Scientist: The target is the long form of the type VI secretion system protein TssL: PHTRPPPGHRRQTAAALAPRVAAVTAAGWLTVQTEGDGRSTVRLASASMFPSGSAELDADQTRLLERVAAALEQVPGRVVVVGHTDDQPVRSLRFKDNFALSARRAQSVGAVLAAGLRDPRRGQTSGAGDSQPIALPPQLPGNRARNRRVEILLIPET

The starting minibinder is: DEEEEEEIFRRLERYFRRHSDVYIRFILMLGIELYREYLEMKRRGEPVSPDYEELVSDFFSVNEERMREIIRRLRRRR

A model of the two together, with the target as the first chain:
């Protein structure tokens, strides 16, 4: 074994070069995290992104996602988009529950990303409803806003 | 002017593309794309929402020292 493709200084190099991503948050639109297992999460806040009960993107959000897709195209890996809701029941007649709403939100984001990827098969979408809160307890209004999100995961090939 | 900015962006893209850590490379490429879009909005005279300005500012403040160093080097080679 002639070493791994990265140098044997992988941990030191990452710390010296990276912002190990502390979440980049302003207004809650976008955060990027790296996981210990090599995954990166790009989290989009839903409060201004999706009106209540809606899964439609506006023009500013679409342009932002087009920039995300351009960056994703420059690196290898699978792209998984996961939609999330807060704990409140869906009040829309178009969506039967939070899983359906979150799945549609993921599909809206995923469609923009797929249009910007040369191989759209890199991308997958799913909805998690309210099953994976990141802010607890989930019923507090500030935590609800944080839990309403779409996550874009960059997963390395193995 | 626009030609100079595009040349700087192309050089930054080439420099970041050679970075070995995939996640650092993605973050740096995203920063370039966000900044490029911000400049384009300003050139077209479009209002840039305060939320978008804050996002771009926060992104660069997290990565600012590294980005400044790279941009400074590229500008000196003019």
């Amino acid at each position: 074994p002639h070493t791994r493709p990265p140098p044997g200084h992988r941990r030191q190099t990452a710390a010296a070069l990276a912002p190990r991503v502390a979440a980049v948050t302003a207004a809650g639109w976008l955060t990027v995290q790296t996981e210990g297992d090599g995954r990166s999460t790009v989290r989009l806040a839903s409060a201004s992104m999706f009106p209540s009960g809606s899964a439609e993107l506006d023009a500013d959000q679409t342009r932002l996602l087009e920039r995300v897709a351009a960056a994703l195209e420059q690196v290898p890996g699978r792209v998984v988009v996961v939609g999330h809701t807060d704990d409140q029941p869906v009040r829309s007649l178009r969506f039967k529950d939070n899983f359906a709403l979150s799945a549609r939100r993921a599909q809206s984001v995923g469609a923009v990303l797929a249009a910007g990827l040369r191989d759209p098969r890199r991308g997958q979408t799913s909805g998690a409803g309210d099953s994976q809160p990141i802010a607890l307890p989930p019923q507090l209004p500030g935590n609800r806003a944080r839990n309403r999100r779409v996550e874009i995961l960059l997963i390395p090939e193995t | 002017d626009e030609e100079e900015e595009e040349e700087i962006f192309r050089r930054l893209e080439r420099y970041f593309r050679r970075h070995s850590d995939v996640y650092i490379r993605f973050i740096l490429m995203l920063g370039i794309e966000l900044y490029r879009e911000y400049l384009e909005m300003k050139r077209r005279g479009e209002p840039v929402s305060p939320d978008y300005e804050e996002l771009v500012s926060d992104f660069f403040s997290v990565n600012e020292e590294r980005m400044r160093e790279i941009i400074r080097r590229l500008r000196r080679r003019r």

Colleague: All structures and binding changes here come from computation, not measurement.

Scientist: What does Glu33→Gln/Leu34→Ser/Arg66→Phe do to the binder?

Colleague: Glu33 forms a salt bridge with target Arg67 and touches Ala70, while the other two only graze the target. This variant ranks worse and is dropped. The model cannot place it reliably. Losing the charge pair may matter, but no replacement is tested alone.

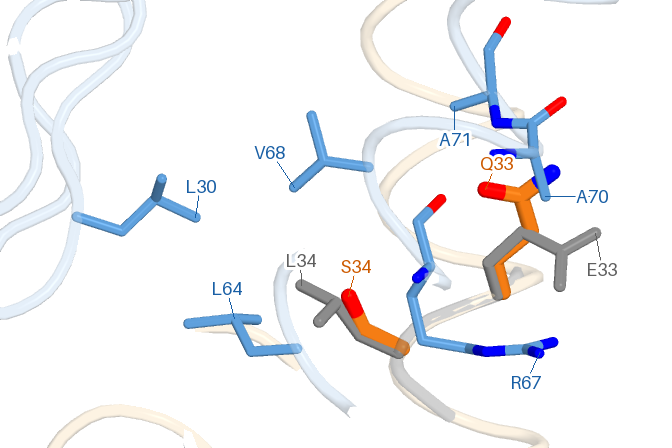
Glu33→Gln/Leu34→Ser overlaid on the earlier pose near target Leu64 and Arg67, with old side chains gray, new ones orange and target residues blue. Only one of the repeated predictions is pictured each time, with dashes for its possible hydrogen bonds; the discussion ignores those that don't recur across predictions.

Scientist: What about Leu30→Arg?

Colleague: Leu30, on the binder's second helix, rests against target Val68 and Ala71. The replacement is predicted to diminish binding greatly, so leucine stays. No dependable pose emerges, probably because burying a charge against nonpolar side chains is costly.

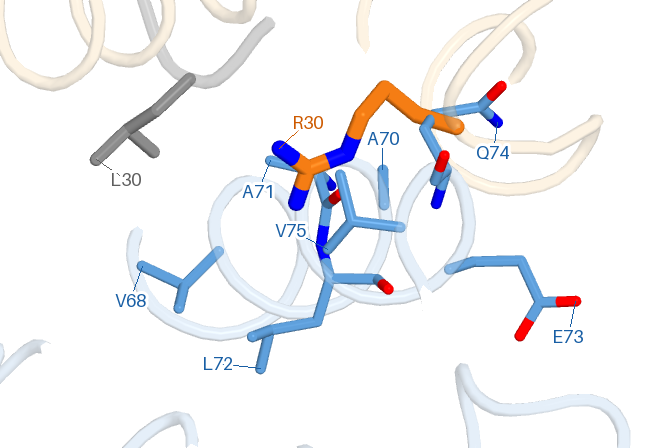
Leu30→Arg overlaid on the earlier pose near target Val68 and Ala71.

Scientist: And Ile24→Glu/Met29→His, on the same helix?

Colleague: Ile24 touches target Leu17, and Met29 meets target Ala71 and Gln74. The variant ranks better, becoming the best design so far. The binder shifts, His29 keeps methionine's partners, and Glu24 has no stable partner. These contacts don't explain the gain.

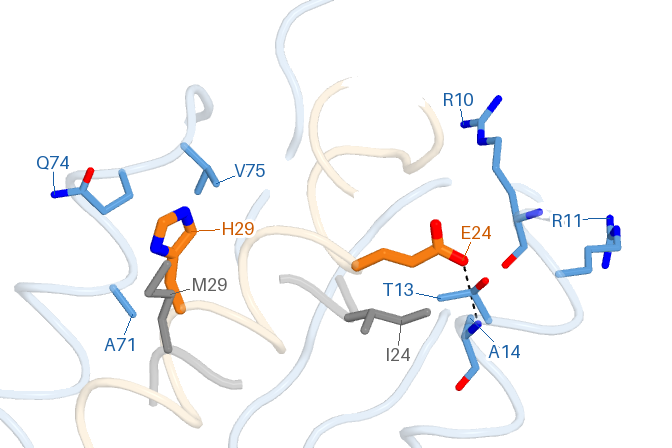
Ile24→Glu/Met29→His with target Ala14, Ala71 and Gln74.

Scientist: From there, how does Glu24→Gln/Arg66→His fare?

Colleague: Neither existing residue touches the target consistently. The ranking is essentially unchanged, so neither replacement is kept. Gln24 grazes target Ala18, and in the shifted pose binder Glu40 pairs with target Arg67, without evident benefit.

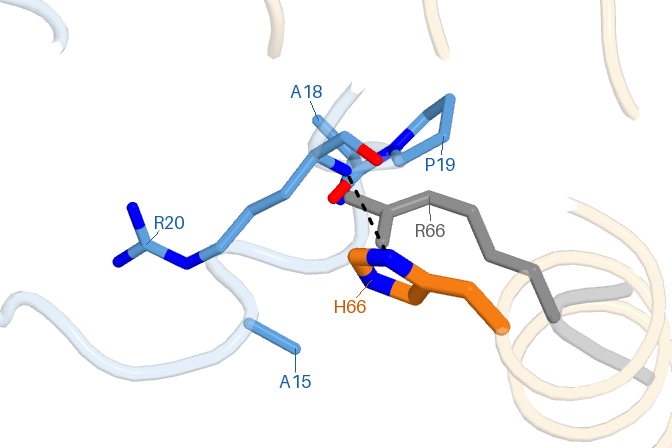
Arg66→His near target Ala18 and Pro19, with the old binder overlaid on the new pose.

Scientist: What happens with Val22→Trp?

Colleague: Val22 sits early in the second helix, against target Val75, Pro76 and Leu154. By the model, this variant is less likely to bind, and valine stays. Tryptophan reaches target Val42 and Pro156 and hydrogen-bonds to Pro76's backbone, but binder Tyr23 and Asp51 lose contacts. Its bulk may displace the binder enough to outweigh the local gains.

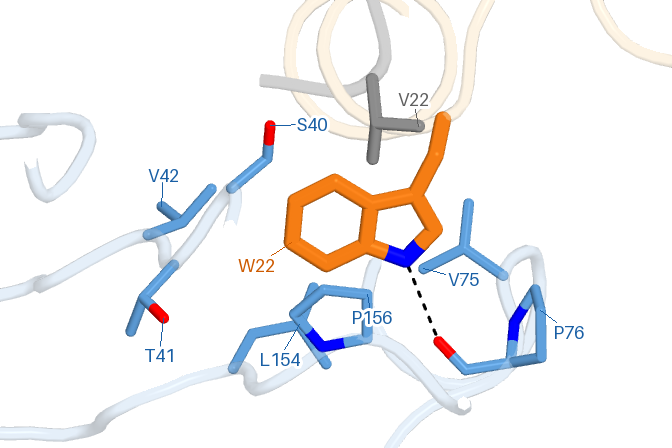
Val22→Trp among target Val42, Pro76, Leu154 and Pro156.

Scientist: How about Phe26→Lys/Glu37→Gln/Glu46→Ile?

Colleague: Phe26 nestles among target Val42, Leu44, Ala71, Leu72, Val75 and Leu154. Glu37 forms salt bridges with target Arg63 and Arg67, while Glu46, in a loop, has no regular partner. The variant ranks far worse and is discarded, with no credible pose. Lysine in that hydrophobic pocket is a likely cause, though the lost charge pairs could contribute.

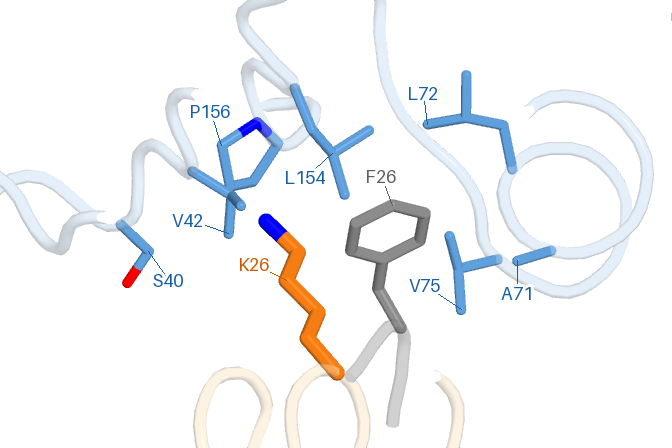
Phe26→Lys overlaid on the earlier pose among target Val42, Leu72 and Val75.

Scientist: And His19→Pro/Asp58→Ser?

Colleague: These positions, on the first and third helices, lack lasting target contacts. Predicted binding stays about level, and the variant is set aside. The pose moves, with Ser58 brushing target Ala26 and binder Arg25 reaching target Gln74 and Val75, apparently to little effect.

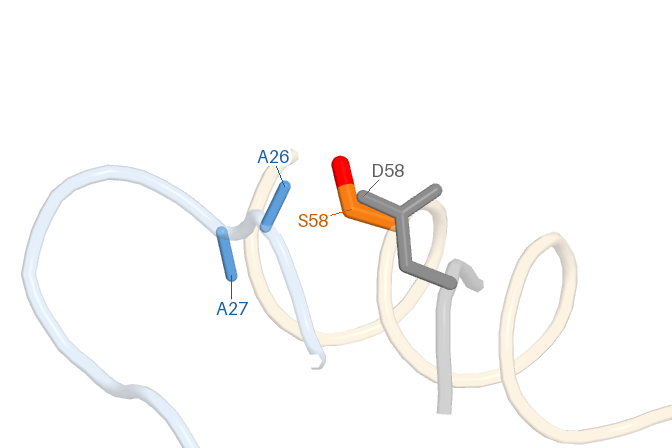
Asp58→Ser near target Ala26 and Ala27, with the old binder overlaid on the new pose.

Scientist: What comes of Tyr23→Gly/Ile27→Val/Met41→Lys?

Colleague: Tyr23 lies against target Thr34, Ser40 and Val42, and Ile27 against target Val21 and Val32. Met41 has no consistent partner. Together the replacements are predicted to boost binding, and all carry forward. Gly23's backbone hydrogen-bonds to target Ser40 and the backbone of Gly38, Val27 makes only light contact, and Lys41 pairs with target Asp60, despite the like charge of nearby Arg63. Removing the ring may let the backbone approach, but the credit cannot be divided.

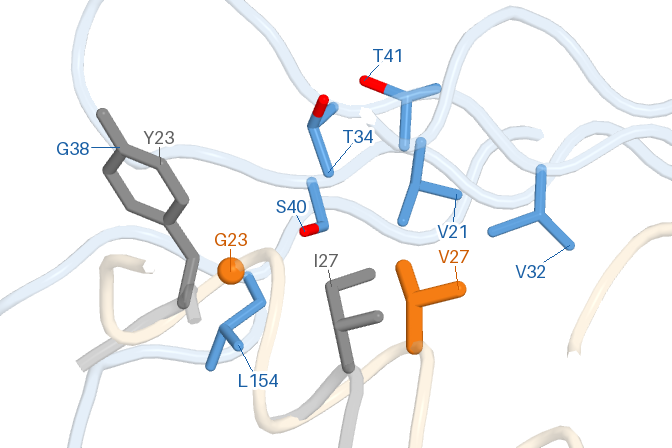
Tyr23→Gly/Ile27→Val beside target Val32, Gly38 and Ser40.

Scientist: What does Tyr15→Pro do?

Colleague: Tyr15, on the first helix, has no persistent target contact at this stage. The variant ranks about the same and is not adopted. Proline finds no partner either. Binder Arg25 gains target Val75 while binder Gly23 loses its bond to target Ser40, changes that may offset each other.

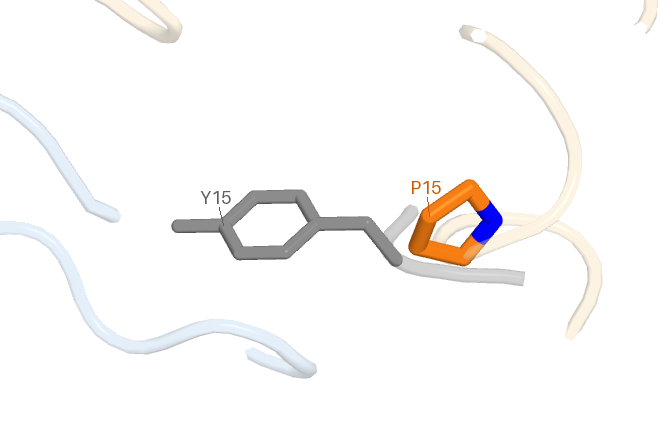
Tyr15→Pro, with the old binder overlaid on the new pose and no target residue close enough to draw.

Scientist: And Arg66→Leu alone?

Colleague: Arg66, on the third helix, has no firm target contact. The model finds this variant more likely to bind, making it the best design so far. Leucine has no firm contact either, so the interface offers no explanation. An effect on the binder's own fold is possible.

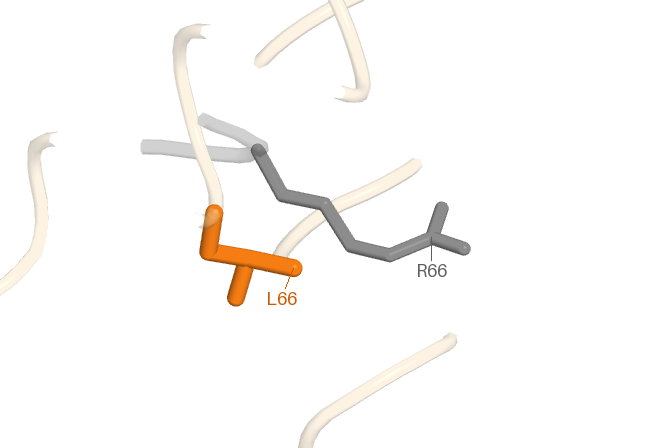
Arg66→Leu, with no target residue within drawing range.

Scientist: How does Asp21→Asn/Val62→Ala compare?

Colleague: Asp21, in a loop, touches target Gly38 and hydrogen-bonds to its backbone. Val62 leans on target Arg20 and Val24. The variant ranks better, and both replacements stay. Asn21 still touches Gly38 but bonds to target Gly36's backbone, while Ala62 just brushes Arg20. A neutral amide may suit a target loop containing acidic Asp37, though its effect isn't isolated.

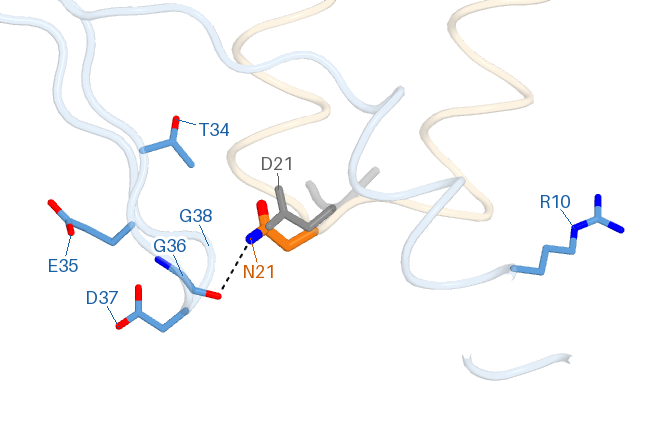
Asp21→Asn beside target Gly36, Asp37 and Gly38.

Scientist: What about Leu30→His/Arg36→Ser/Leu55→Asn?

Colleague: Leu30 contacts target Val32, Val68 and Ala71, Leu55 contacts target Val24 and Leu30, and Arg36 skims target Arg67. This combination is predicted to diminish binding sharply and is rejected. Its placement is uncertain. As with arginine at position 30, polar groups probably substitute poorly for leucine against nonpolar surfaces.

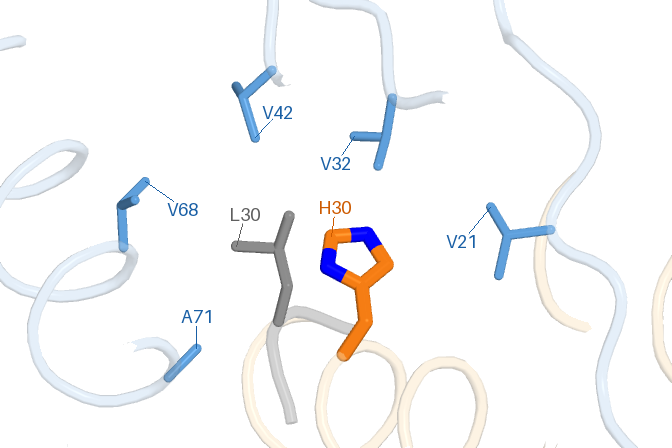
Leu30→His overlaid on the earlier pose near target Val32, Val68 and Ala71.

Scientist: And Asp51→Glu?

Colleague: Asp51, on the third helix, fits against target Ala26, Ala27 and Trp29. The variant ranks worse, so aspartate remains. Glutamate retains only Trp29, although binder Phe59 and Leu66 gain contacts. With the charge unchanged, the longer side chain seems to fit this target loop less well.

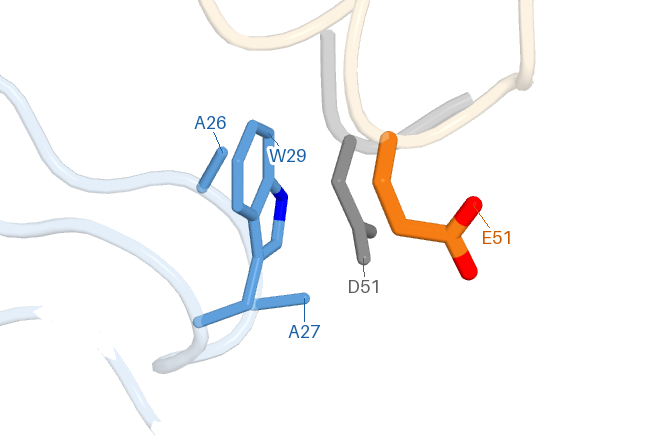
Asp51→Glu beside target Ala26, Ala27 and Trp29.

Scientist: What follows from His19→Pro/Glu37→Leu?

Colleague: His19 grazes target Ala14, and Glu37 pairs with target Arg63 and Arg67. The model rates this variant less likely to bind, and it is dropped. Leu37 touches both arginines and target Leu64 but cannot form salt bridges. That loss is the likelier cause, since Pro19 appears earlier in a variant with an unchanged ranking.

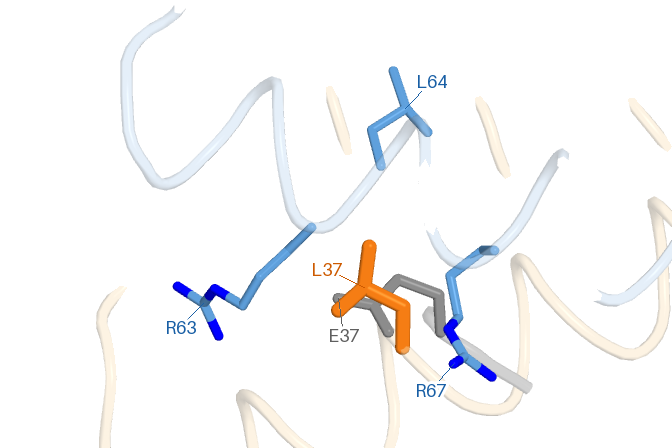
Glu37→Leu against target Arg63, Leu64 and Arg67.

Scientist: How about Glu24→Tyr/Glu65→Tyr?

Colleague: Glu24 lightly touches target Thr34, and Glu65 rests on target Leu17. The pair is predicted to diminish binding, so both glutamates stay. Tyr24 reaches target Pro19, but Tyr65 has no stable contact. Perhaps the new contact fails to repay the lost one.

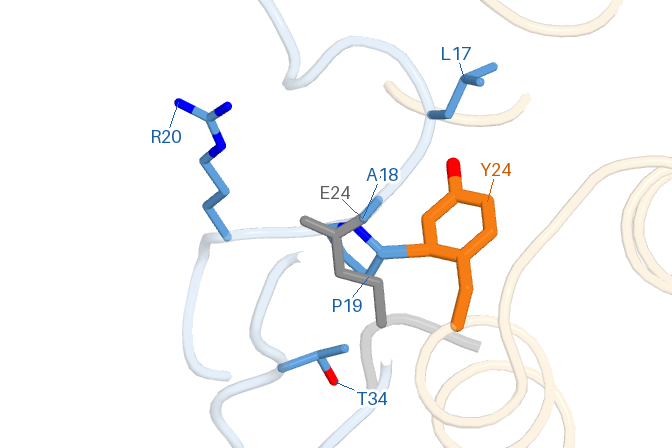
Glu24→Tyr near target Pro19 and Thr34.

Scientist: And His19→Pro/Leu28→Ile/Glu37→Leu?

Colleague: His19 brushes target Ala14, Leu28 has no regular partner, and Glu37 bridges the two target arginines. This variant ranks worse and is not kept. Pro19 and Ile28 make no lasting contact, and binder Arg25 loses target Val75. Leu37 again trades salt bridges for packing, supporting a preference for negative charge there.

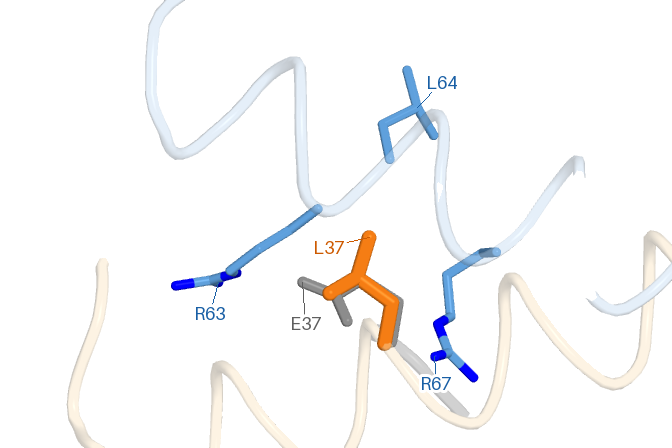
Glu37→Leu beside target Arg63, Leu64 and Arg67.

Scientist: Which design is best overall?

Colleague: The one combining Asp21→Asn/Tyr23→Gly/Ile24→Glu/Ile27→Val/Met29→His/Met41→Lys/Val62→Ala/Arg66→Leu. It ranks far better than the start, with a confidently predicted interface. Its sequence is: DEEEEEEIFRRLERYFRRHSNVGERFVLHLGIELYREYLEKKRRGEPVSPDYEELVSDFFSANEELMREIIRRLRRRR

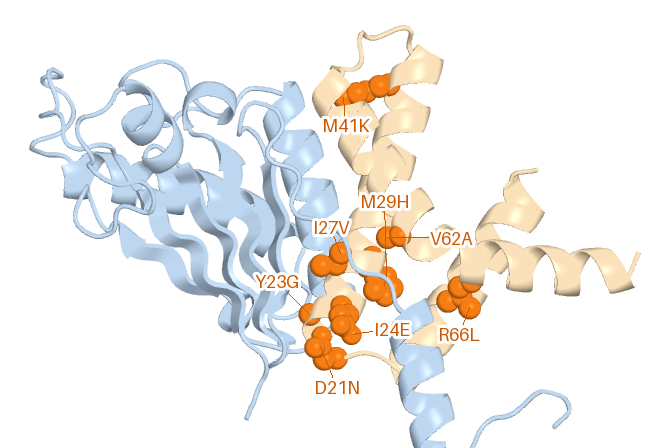
The final complex, with the target pale blue, the binder pale orange and side chains that differ from the start as orange spheres.

Scientist: So what does this target want from a binder?

Colleague: The predictions favor a hydrophobic center on the binder's second helix, with Val22, Phe26 and Leu30 covering the target surface around Val42, Ala71 and Val75. Beside it, they favor acidic side chains at binder positions 33 and 37, both facing target Arg67, with 37 also reaching Arg63.

Near target Gly38, binder Asn21 and a tiny Gly23 supply hydrogen bonds, though each arrives with other replacements. On the third helix, the model prefers short Asp51 against target Ala26, Ala27 and Trp29, and probably nonpolar Leu55 nearby. It also favors binder Leu66, for reasons the contacts don't reveal.

The predictions argue against charged or polar groups in the hydrophobic center, neutralizing the glutamates at 33 and 37, and enlarging position 22 to tryptophan or 51 to glutamate. Extra contacts alone do not reliably boost predicted binding.